Antibody mutations at a glutaredoxin surface

A tyrosine projecting from a helix marks this site on glutaredoxin from a Thermoprotei archaeon, along with two tryptophans and a stretch rich in glycine and glutamate. The binder is an antibody Fv. All structures and binding effects here are a prediction model's estimates, presumably sensible but never measured.

Target sequence: MPSVSRIYIKIKGDGGYWYQTVRDWILYIKDLLEEEYSIEVSLIEDKSRDDMPEVYINDKFVFKGVPGEEGYLIELLKKELDNMFSRGVRKDQLGHQ

Starting antibody: VH: EVQLQQSGTVLARPGASVKMSCEASGYNFTEGWTHWLKKRPGQGLEWIGTIAPGLGKISYNQRFKGKAKLTAVTSTSTAYMELSSLTNEDSAVYYCTRPSPETPRPLDMDYWGQGTTLTVSS VL: DIQMTQTTSSLSASLGDRVTISCRASQDIYRLLTWYQQKPDGTVKLLIYYAKKLQSGVPSRFSGSGSGTDYSLTISNLEQEDVANYFCQQNFRLPATFGGGTKLEIK

Computed backbone of the complex, before any changes:
């Protein structure tokens, strides 16, 4: 029986144009990531920073700024998710193999 | 309301340089990307590069590195493209484009300038 | 670079017909595919983004489909105003690349 792990993607920033750009890109590809890794993705927004957007997965920093195109954003997110779910073993959260 | 007004037709000789402009109105010029495209008769569109003044970022298609130089002046909301060492292969219509300011999809081209025709002949 | 291929360069159909225009990418583009209409006067309009999302103001007889490498634009109930060149664009990776276009005519 597949157990669906929930992961949290947090975006921190000022809620302005560039923050919304990165947020909307994440929201678009959310379903692709959920299907590929057999996970549920929850987006957490933190608009309390007057700075360029920062993105975290389960509180681990992934990147800051605006990727040059949406494909690079996907690459950055998948690199971290691959680390979390490497070797094909499904995990409930970090630390379970 | 979003408008991109491009500079006029250019006639040039081989080896010269040309600088063309794309003046933006109806949106905050520092929010988003301005793209440049090349269209030759009988050929598909080519993406030359893009500039995002609000990020301080410029990206070029590898084919156009050294040929094209992109700049922008935020006080006049104007993007520029300079083409150098012109040859007959540079004869084309050049477009500037941008995504909708309301839907930040950076590589979508919602608004198009009218085009600048460049003719390079000896 | 990601190659975008539209194998049909021109297409002739009757008013009221349903037509489908294909676009193929040389690799997976994660549904980051946009369809454009270029009218005979040269003006360009974005029709479909993210492969299947209809742009505001575009008639519902236009629809998009596909995933991975294979994408389609469907126009149902063809009207005279649909005479145009239709081309796709991938917006997954730089450089942005375009299909060669499919010119639609009404016979």
């Amino acid at each position: 029986m597949p157990s669906v792990s929930r992961i949290y993607i947090k975006i921190k920033g000022d809620g302005g144009y560039w923050y919304q750009t990165v947020r909307d890109w994440i929201l678009y590809i959310k379903d692709l990531l959920e299907e590929e890794y057999s996970i549920e993705v929850s987006l957490i927004e933190d608009k309390s920073r007057d700075d360029m957007p920062e993105v975290y997965i389960n509180d681990k920093f992934v990147f800051k700024g605006v990727p040059g195109e949406e494909g690079y954003l996907i690459e950055l997110l998948k690199k971290e998710l691959d680390n979390m779910f490497s070797r094909g073993v499904r995990k409930d959260q970090l630390g379970h193999q | 309301e979003v408008q991109l007004q491009q500079s006029g037709t250019v006639l040039a000789r081989p080896g010269a340089s040309v600088k063309m402009s794309c003046e933006a109105s109806g949106y905050n010029f520092t929010e988003g990307w301005t793209h440049w495209l090349k269209k030759r008769p009988g050929q598909g569109l080519e993406w030359i590069g893009t500039i995002a003044p609000g990020l301080g970022k410029i990206s070029y298609n590898q084919r156009f590195k050294g040929k094209a130089k992109l700049t922008a002046v935020t006080s006049t909301s104007t993007a520029y493209m300079e083409l150098s060492s012109l040859t007959n292969e540079d004869s084309a219509v050049y477009y500037c484009t941008r995504p909708s300011p309301e839907t930040p999809r950076p590589l979508d081209m919602d608004y198009w300038g009218q085009g600048t025709t460049l003719t390079v002949s000896s | 670079d990601i190659q975008m291929t539209q194998t049909t360069s021109s297409l002739s159909a009757s008013l009221g017909d349903r037509v489908t225009i294909s676009c193929r990418a040389s690799q997976d583009i994660y549904r980051l595919l946009t369809w454009y209409q270029q009218k005979p006067d040269g003006t360009v309009k974005l029709l479909i983004y993210y492969a299947k999302k209809l742009q505001s103001g575009v008639p519902s007889r236009f629809s998009g489909s596909g995933s991975g490498t294979d994408y389609s634009l469907t126009i149902s109930n063809l009207e005279q105003e649909d005479v145009a060149n239709y081309f796709c664009q991938q917006n997954f990776r730089l450089p942005a690349t375009f299909g060669g276009g499919t010119k639609l005519e009404i016979k």

Numbering is sequential along each chain and follows no antibody scheme. Antibody residues are marked heavy or light, and all others belong to the target. Each step mutates the running best, initially the starting antibody.

Problem 1. Heavy Glu31 rests on target Tyr17, light Leu32 on Tyr28 and Glu70, and light Tyr50 on Tyr28. What follows from combining heavy E31I, light L32R and light Y50I?

Solution. Predicted affinity decreases sharply, and the starting antibody stays. No reliable binding arrangement emerges, so contacts cannot explain the loss or single out a mutation.

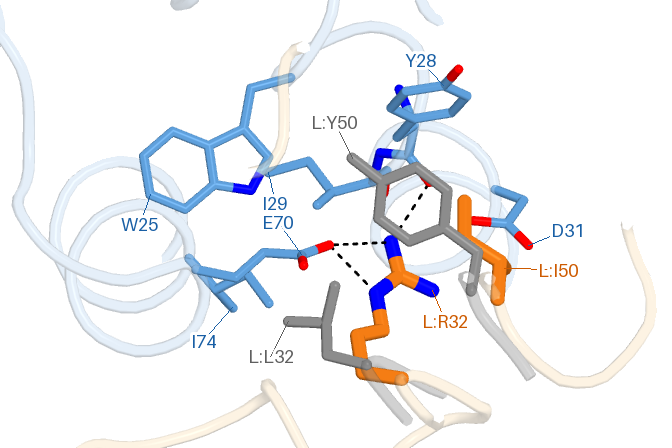
Light L32R and Y50I appear near target Tyr28 and Glu70, with old side chains gray, new ones orange and target residues blue. Here and below, any dashes link polar atoms that lie close in one sampled model; only those that persist from model to model count as bonds in the text.

Problem 2. Heavy Lys57 hydrogen-bonds to the Val66 backbone, heavy Pro106 lies against Trp25, and heavy Leu107 grazes Glu69. How do heavy K57F, P106A and L107N fare together?

Solution. The combination is computed to be favorable and becomes the running best. Heavy Phe57 lies on Gly68, while heavy Ala106 keeps Trp25 and makes a backbone hydrogen bond to Glu70. Heavy Asn107 only skims Glu69 and Glu70, and heavy Trp33 gains Trp25. Glycine leaves its backbone accessible to a flat ring, and replacing proline frees an amide to donate a hydrogen bond. Either could contribute, but neither is isolated.

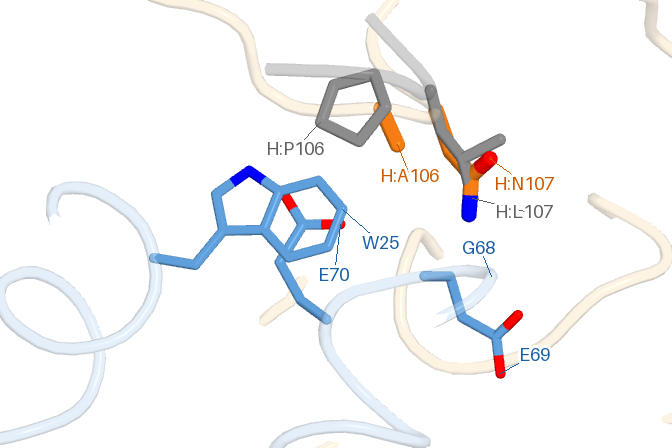
Heavy P106A and L107N are shown with target Trp25, Glu69 and Glu70.

Problem 3. Heavy Thr103 brushes Tyr28. Light Arg31 forms a salt bridge with Asp31 and touches target Leu32, while light Tyr50 contacts Tyr28 and bonds to its backbone. What do heavy T103Y, light R31T and light Y50M do?

Solution. They are expected to hurt and are dropped. Heavy Tyr103 finds no lasting partner, light Thr31 hardly reaches target Leu32, and light Met50 touches Tyr28 without the hydrogen bond. Losing the salt bridge is one plausible cause.

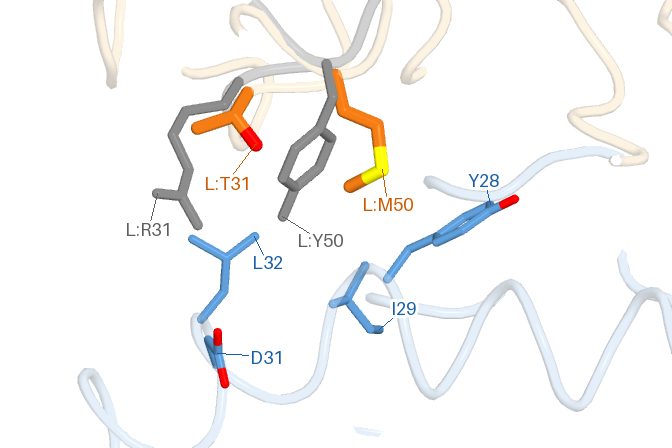
Light Y50M and R31T are drawn beside target Tyr28, Asp31 and Leu32.

Problem 4. Heavy Leu55, in CDR-H2, sits against Trp18 and Val66. What is the effect of heavy L55F?

Solution. Predicted affinity is about unchanged, so leucine stays. The phenylalanine keeps both partners and reaches Gly68, while heavy Trp33 bonds to the Gly68 backbone. This hydrophobic patch seems adequately covered by leucine already.

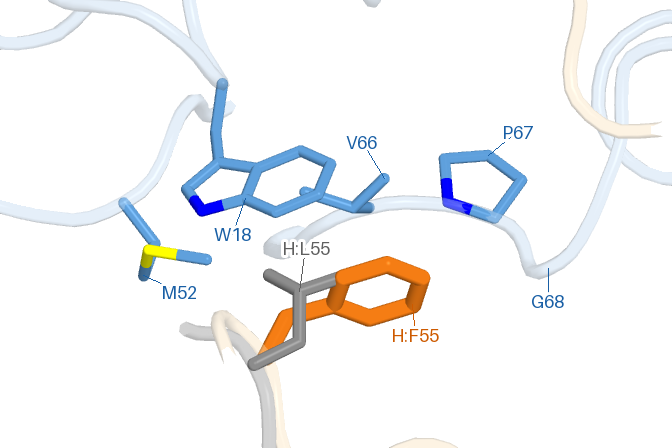
Heavy L55F is shown with target Trp18, Val66 and Gly68.

Problem 5. Heavy Arg105, in CDR-H3, leans on Tyr28. How does heavy R105M compare?

Solution. The mutation is computed to be unfavorable, and arginine remains. Methionine touches Tyr28 and Glu70, but heavy Pro104 trades Tyr17 and Thr21 for Asp24 and Tyr28. Light Arg31 gains a salt bridge to Glu35 and loses target Leu32. The cost may come from this rearrangement, or from removing a positive charge near an acidic surface.

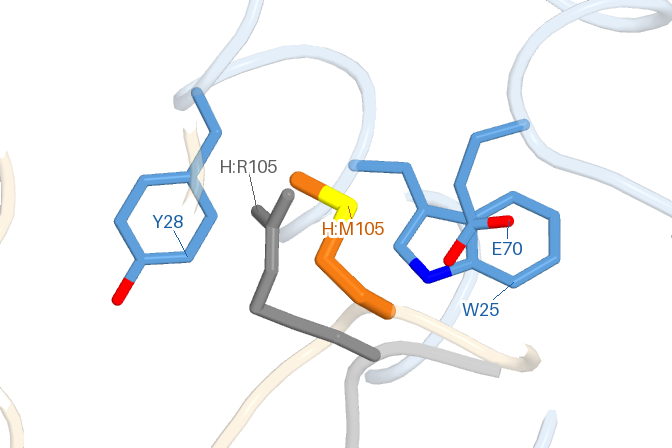
Heavy R105M appears with target Trp25, Tyr28 and Glu70.

Problem 6. With heavy Leu55 still against Trp18 and Val66, what does heavy L55W bring?

Solution. Predicted affinity decreases, and the running best stands. Tryptophan keeps both contacts and adds Met52, so the contacts do not explain the decline. Since phenylalanine is tolerated, the double ring may simply be too bulky to sit comfortably.

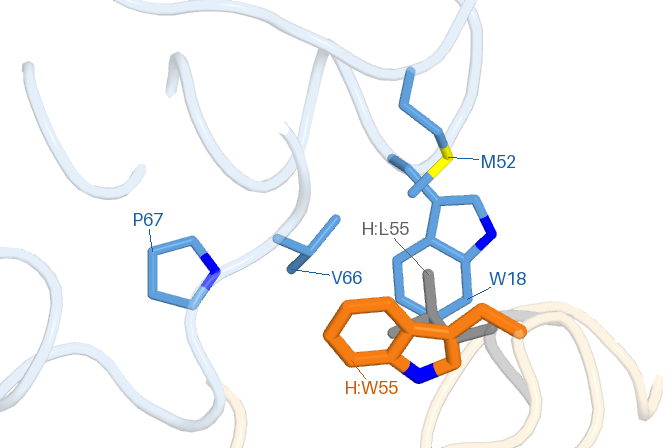
Heavy L55W is drawn with target Trp18, Met52 and Val66.

Problem 7. Light Leu94, in CDR-L3, contacts Glu69. What happens with light L94Y?

Solution. This mutation is expected to help and is carried forward. The tyrosine lies along Gly68 and Glu69 and hydrogen-bonds to the Gly68 backbone. A ring tipped with a hydroxyl probably suits this loop because it can both cover the backbone and bond to it. Elsewhere, light Arg31 gains a hydrogen bond to Tyr28 and light Tyr50 gains one to Glu70, while heavy Ala106 loses its bond to Glu70.

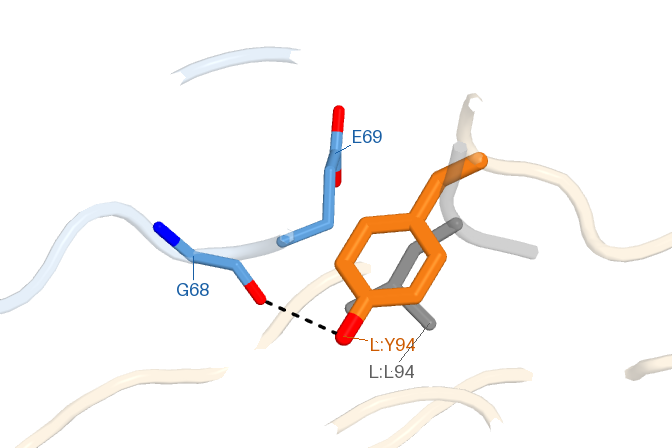
Light L94Y appears beside target Gly68 and Glu69.

Problem 8. Heavy Pro101 grazes Tyr17, and heavy Pro104 rests on Tyr17 and Thr21 with its backbone bonded to Trp25. Light Arg31 engages Tyr28, Asp31 and target Leu32. What results from heavy P101K, heavy P104L and light R31S?

Solution. Together they are computed to be unfavorable, and none is kept. Heavy Leu104 adds Gln20 and Asp24 to the proline's contacts, but heavy Lys101 and light Ser31 have no consistent partners. As in step 3, losing the arginine's salt bridge is a suspect, although removing two prolines may also loosen CDR-H3.

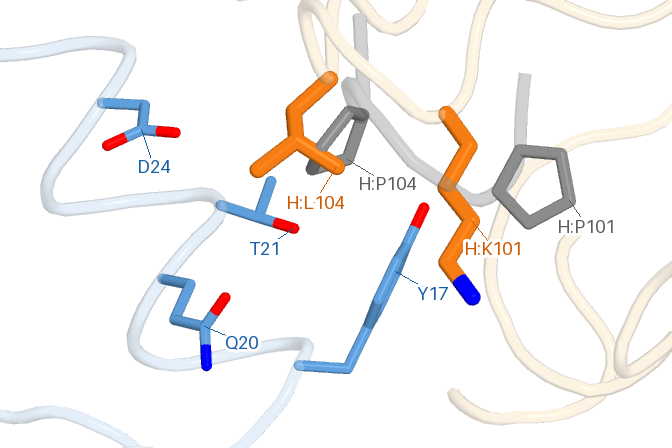
Heavy P104L and P101K are shown with target Tyr17, Gln20, Thr21 and Asp24.

Problem 9. Light Leu32, in CDR-L1, touches Tyr28 and Glu70. How does light L32E fare?

Solution. A large decrease in predicted affinity leaves the running best in place. The antibody shifts on the target, and the new glutamate lies against Glu70 without contacting Tyr28. Repulsion between the neighboring negative charges is the likely reason.

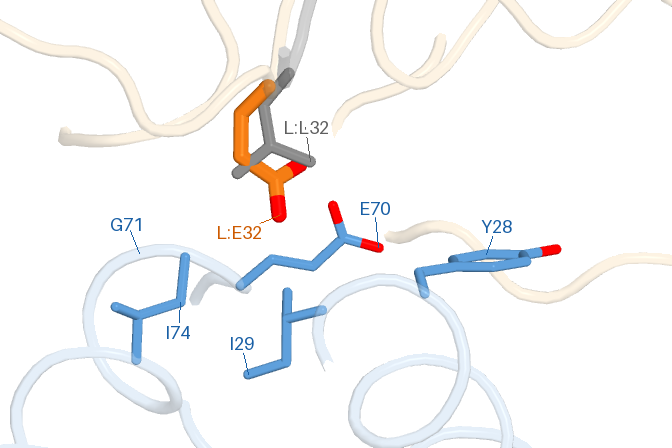
Light L32E is drawn near target Tyr28, Glu70 and Ile74.

Problem 10. Heavy Asn107, in CDR-H3, makes only glancing contact with Glu69. What does heavy N107S do?

Solution. It is computed to be roughly neutral, so asparagine stays. Serine has no stable target contact. Heavy Ala106 regains its bond to Glu70 as light Tyr50 loses its own, and heavy Trp33 leaves Thr21. These shifts may roughly cancel.

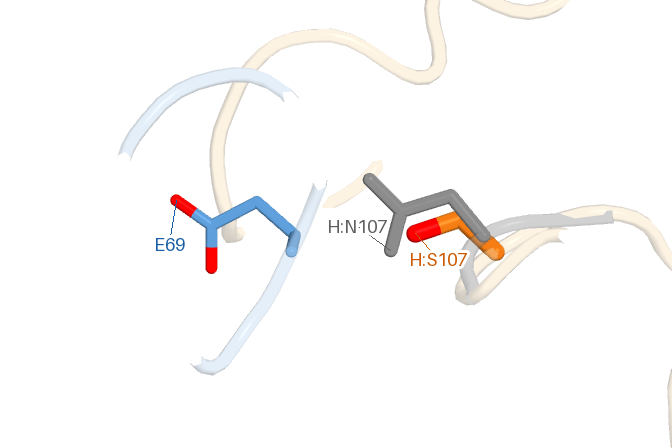
Heavy N107S appears with target Glu69.

Problem 11. Light Leu32 still meets Tyr28 and Glu70. What follows from light L32K?

Solution. Predicted affinity hardly moves, and leucine is retained. Lysine forms a salt bridge with Glu70 and gives up Tyr28, which light Lys53 now touches. The cost of stripping water from the charges may offset their attraction. This tolerance also suggests that positive charge here does not by itself explain step 1.

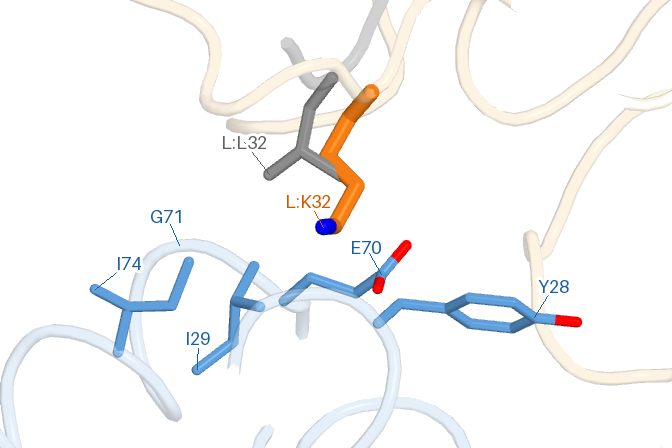
Light L32K is shown beside target Tyr28 and Glu70.

Problem 12. Heavy Phe57 covers Gly68, heavy Ala106 touches Trp25, and heavy Asn107 skims Glu69. What is the result of heavy F57I, A106P and N107L?

Solution. The set is expected to hurt greatly and is discarded. Heavy Ile57 loses steady contact with the target, heavy Pro106 meets Trp25 and Glu70, and heavy Leu107 remains marginal. Light Arg31 also loses a hydrogen bond to Tyr28. Largely undoing step 2 supports the value of that combination, without separating the lost ring from the restored residues.

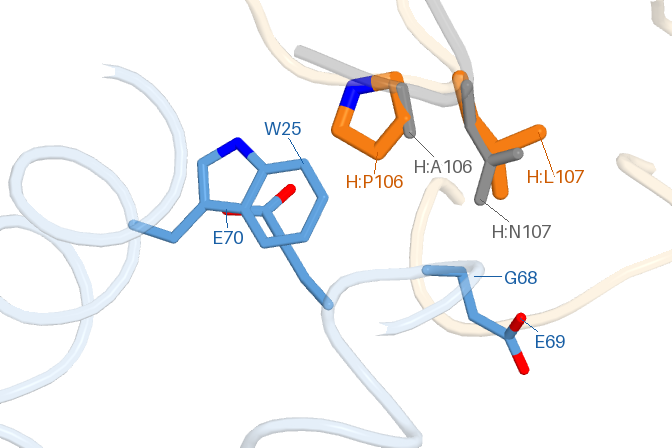
Heavy A106P and N107L are drawn with target Trp25, Glu69 and Glu70.

Problem 13. How does light L32V compare with the leucine that spans Tyr28 and Glu70?

Solution. It is expected to make little difference and is not adopted. Valine keeps only Glu70, and light Arg31 loses its hydrogen bonds to Tyr28. Neighbors may compensate, since light Lys53 reaches Tyr28 and the light Tyr94 backbone bonds to Glu69.

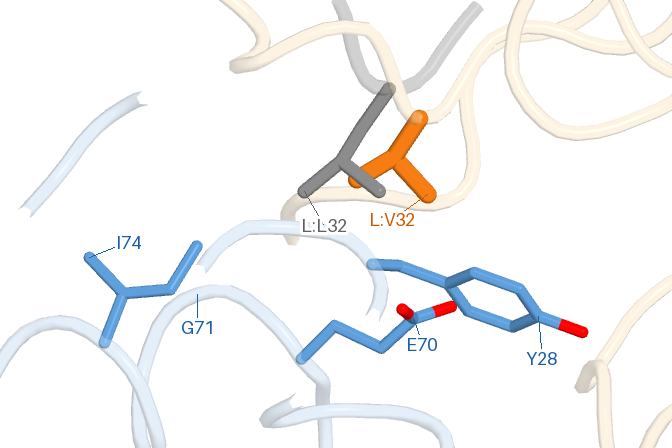
Light L32V appears near target Tyr28, Glu70 and Gly71.

Problem 14. Heavy Pro104 contacts Tyr17, Thr21 and Trp25, and heavy Ala106 also touches Trp25. Light Tyr94 covers Gly68 and Glu69, bonding to the Gly68 backbone. What do heavy P104R, heavy A106P and light Y94L produce?

Solution. Predicted affinity decreases steeply, so the running best is unchanged. Heavy Arg104 adds a hydrogen bond to Gln20 and a salt bridge to Asp24, but approaches the positive Arg23. Heavy Pro106 keeps Trp25, and light Leu94 loses Gly68. Reversing step 7 probably accounts for part of the loss, and repulsion or the proline may add to it.

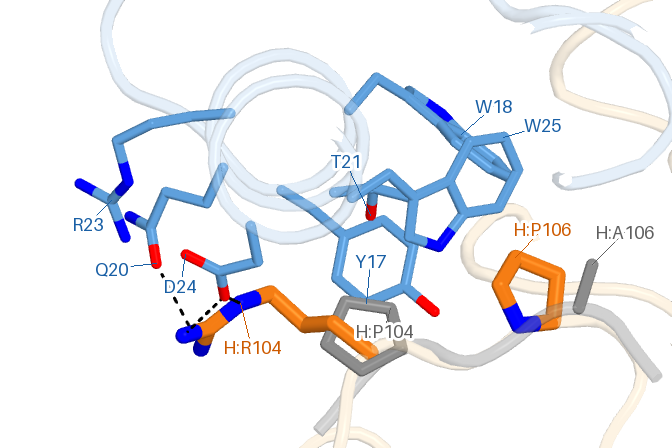
Heavy P104R and A106P are shown with target Gln20, Arg23, Asp24 and Trp25.

Problem 15. Light Tyr50, in CDR-L2, lies against Tyr28 and Glu70 and hydrogen-bonds to the latter. What is the effect of light Y50V?

Solution. Predicted affinity increases, making this the running best. Valine keeps only Tyr28. Heavy Pro104 now reaches that ring, and the heavy Arg105 backbone bonds to Asp24 and Tyr28, while light Arg31 and light Leu32 lose contacts with Tyr28. A smaller side chain may let CDR-H3 settle against the helix. Isoleucine and methionine appear here only alongside other mutations, so steps 1 and 3 do not test that idea.

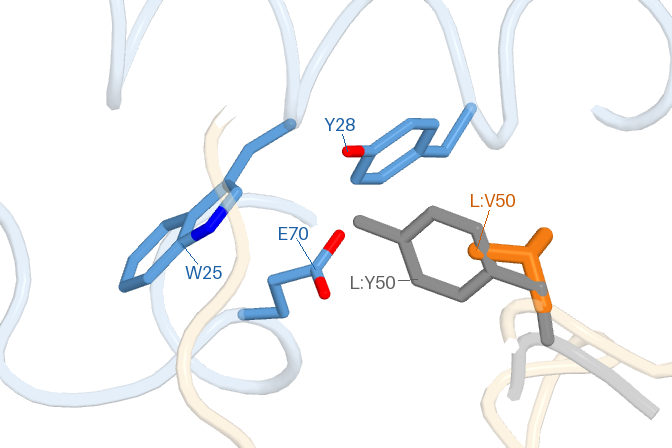
Light Y50V is drawn with target Trp25, Tyr28 and Glu70.

The overall best design carries heavy K57F, P106A and L107N with light Y50V and L94Y, and its predicted affinity is far above that of the start.

Final antibody: VH: EVQLQQSGTVLARPGASVKMSCEASGYNFTEGWTHWLKKRPGQGLEWIGTIAPGLGFISYNQRFKGKAKLTAVTSTSTAYMELSSLTNEDSAVYYCTRPSPETPRANDMDYWGQGTTLTVSS VL: DIQMTQTTSSLSASLGDRVTISCRASQDIYRLLTWYQQKPDGTVKLLIYVAKKLQSGVPSRFSGSGSGTDYSLTISNLEQEDVANYFCQQNFRYPATFGGGTKLEIK

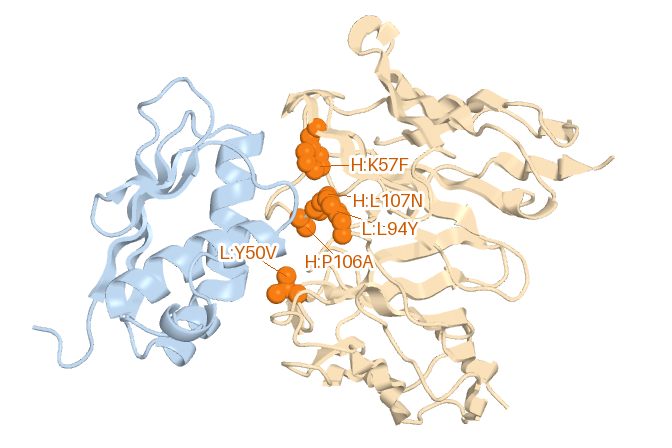
The whole final complex shows the target in pale blue and the antibody in pale orange, with side chains that differ from the start as orange spheres.

Along the target's Gly68 to Gly71 stretch, the predictions favor aromatic rings. The clearest case is tyrosine at light 94, which also bonds to the backbone. Heavy Phe57 covers Gly68, though it is supported only together with heavy Ala106 and heavy Asn107. Near Tyr28, the predictions favor a compact valine at light 50 and arginine at heavy 105, which in the confidently modelled final complex runs along Tyr17, Gln20, Thr21 and Asp24.

The hydrophobic patch around Trp18 and Val66 suits leucine or phenylalanine at heavy 55, and combined mutations suggest keeping light Arg31 opposite Asp31. Heavy Trp33 on Trp18 and Trp25, and light Tyr30 and light Phe92 on Ile74, also carry the modelled interface, although no step tests them.

Light 32 accepts leucine, valine or lysine, but the predictions argue strongly against glutamate there, next to Glu70. They also disfavor tryptophan at heavy 55, methionine at heavy 105 and the combinations that restore proline at heavy 106. An extra contact or salt bridge does not by itself raise predicted affinity at this site.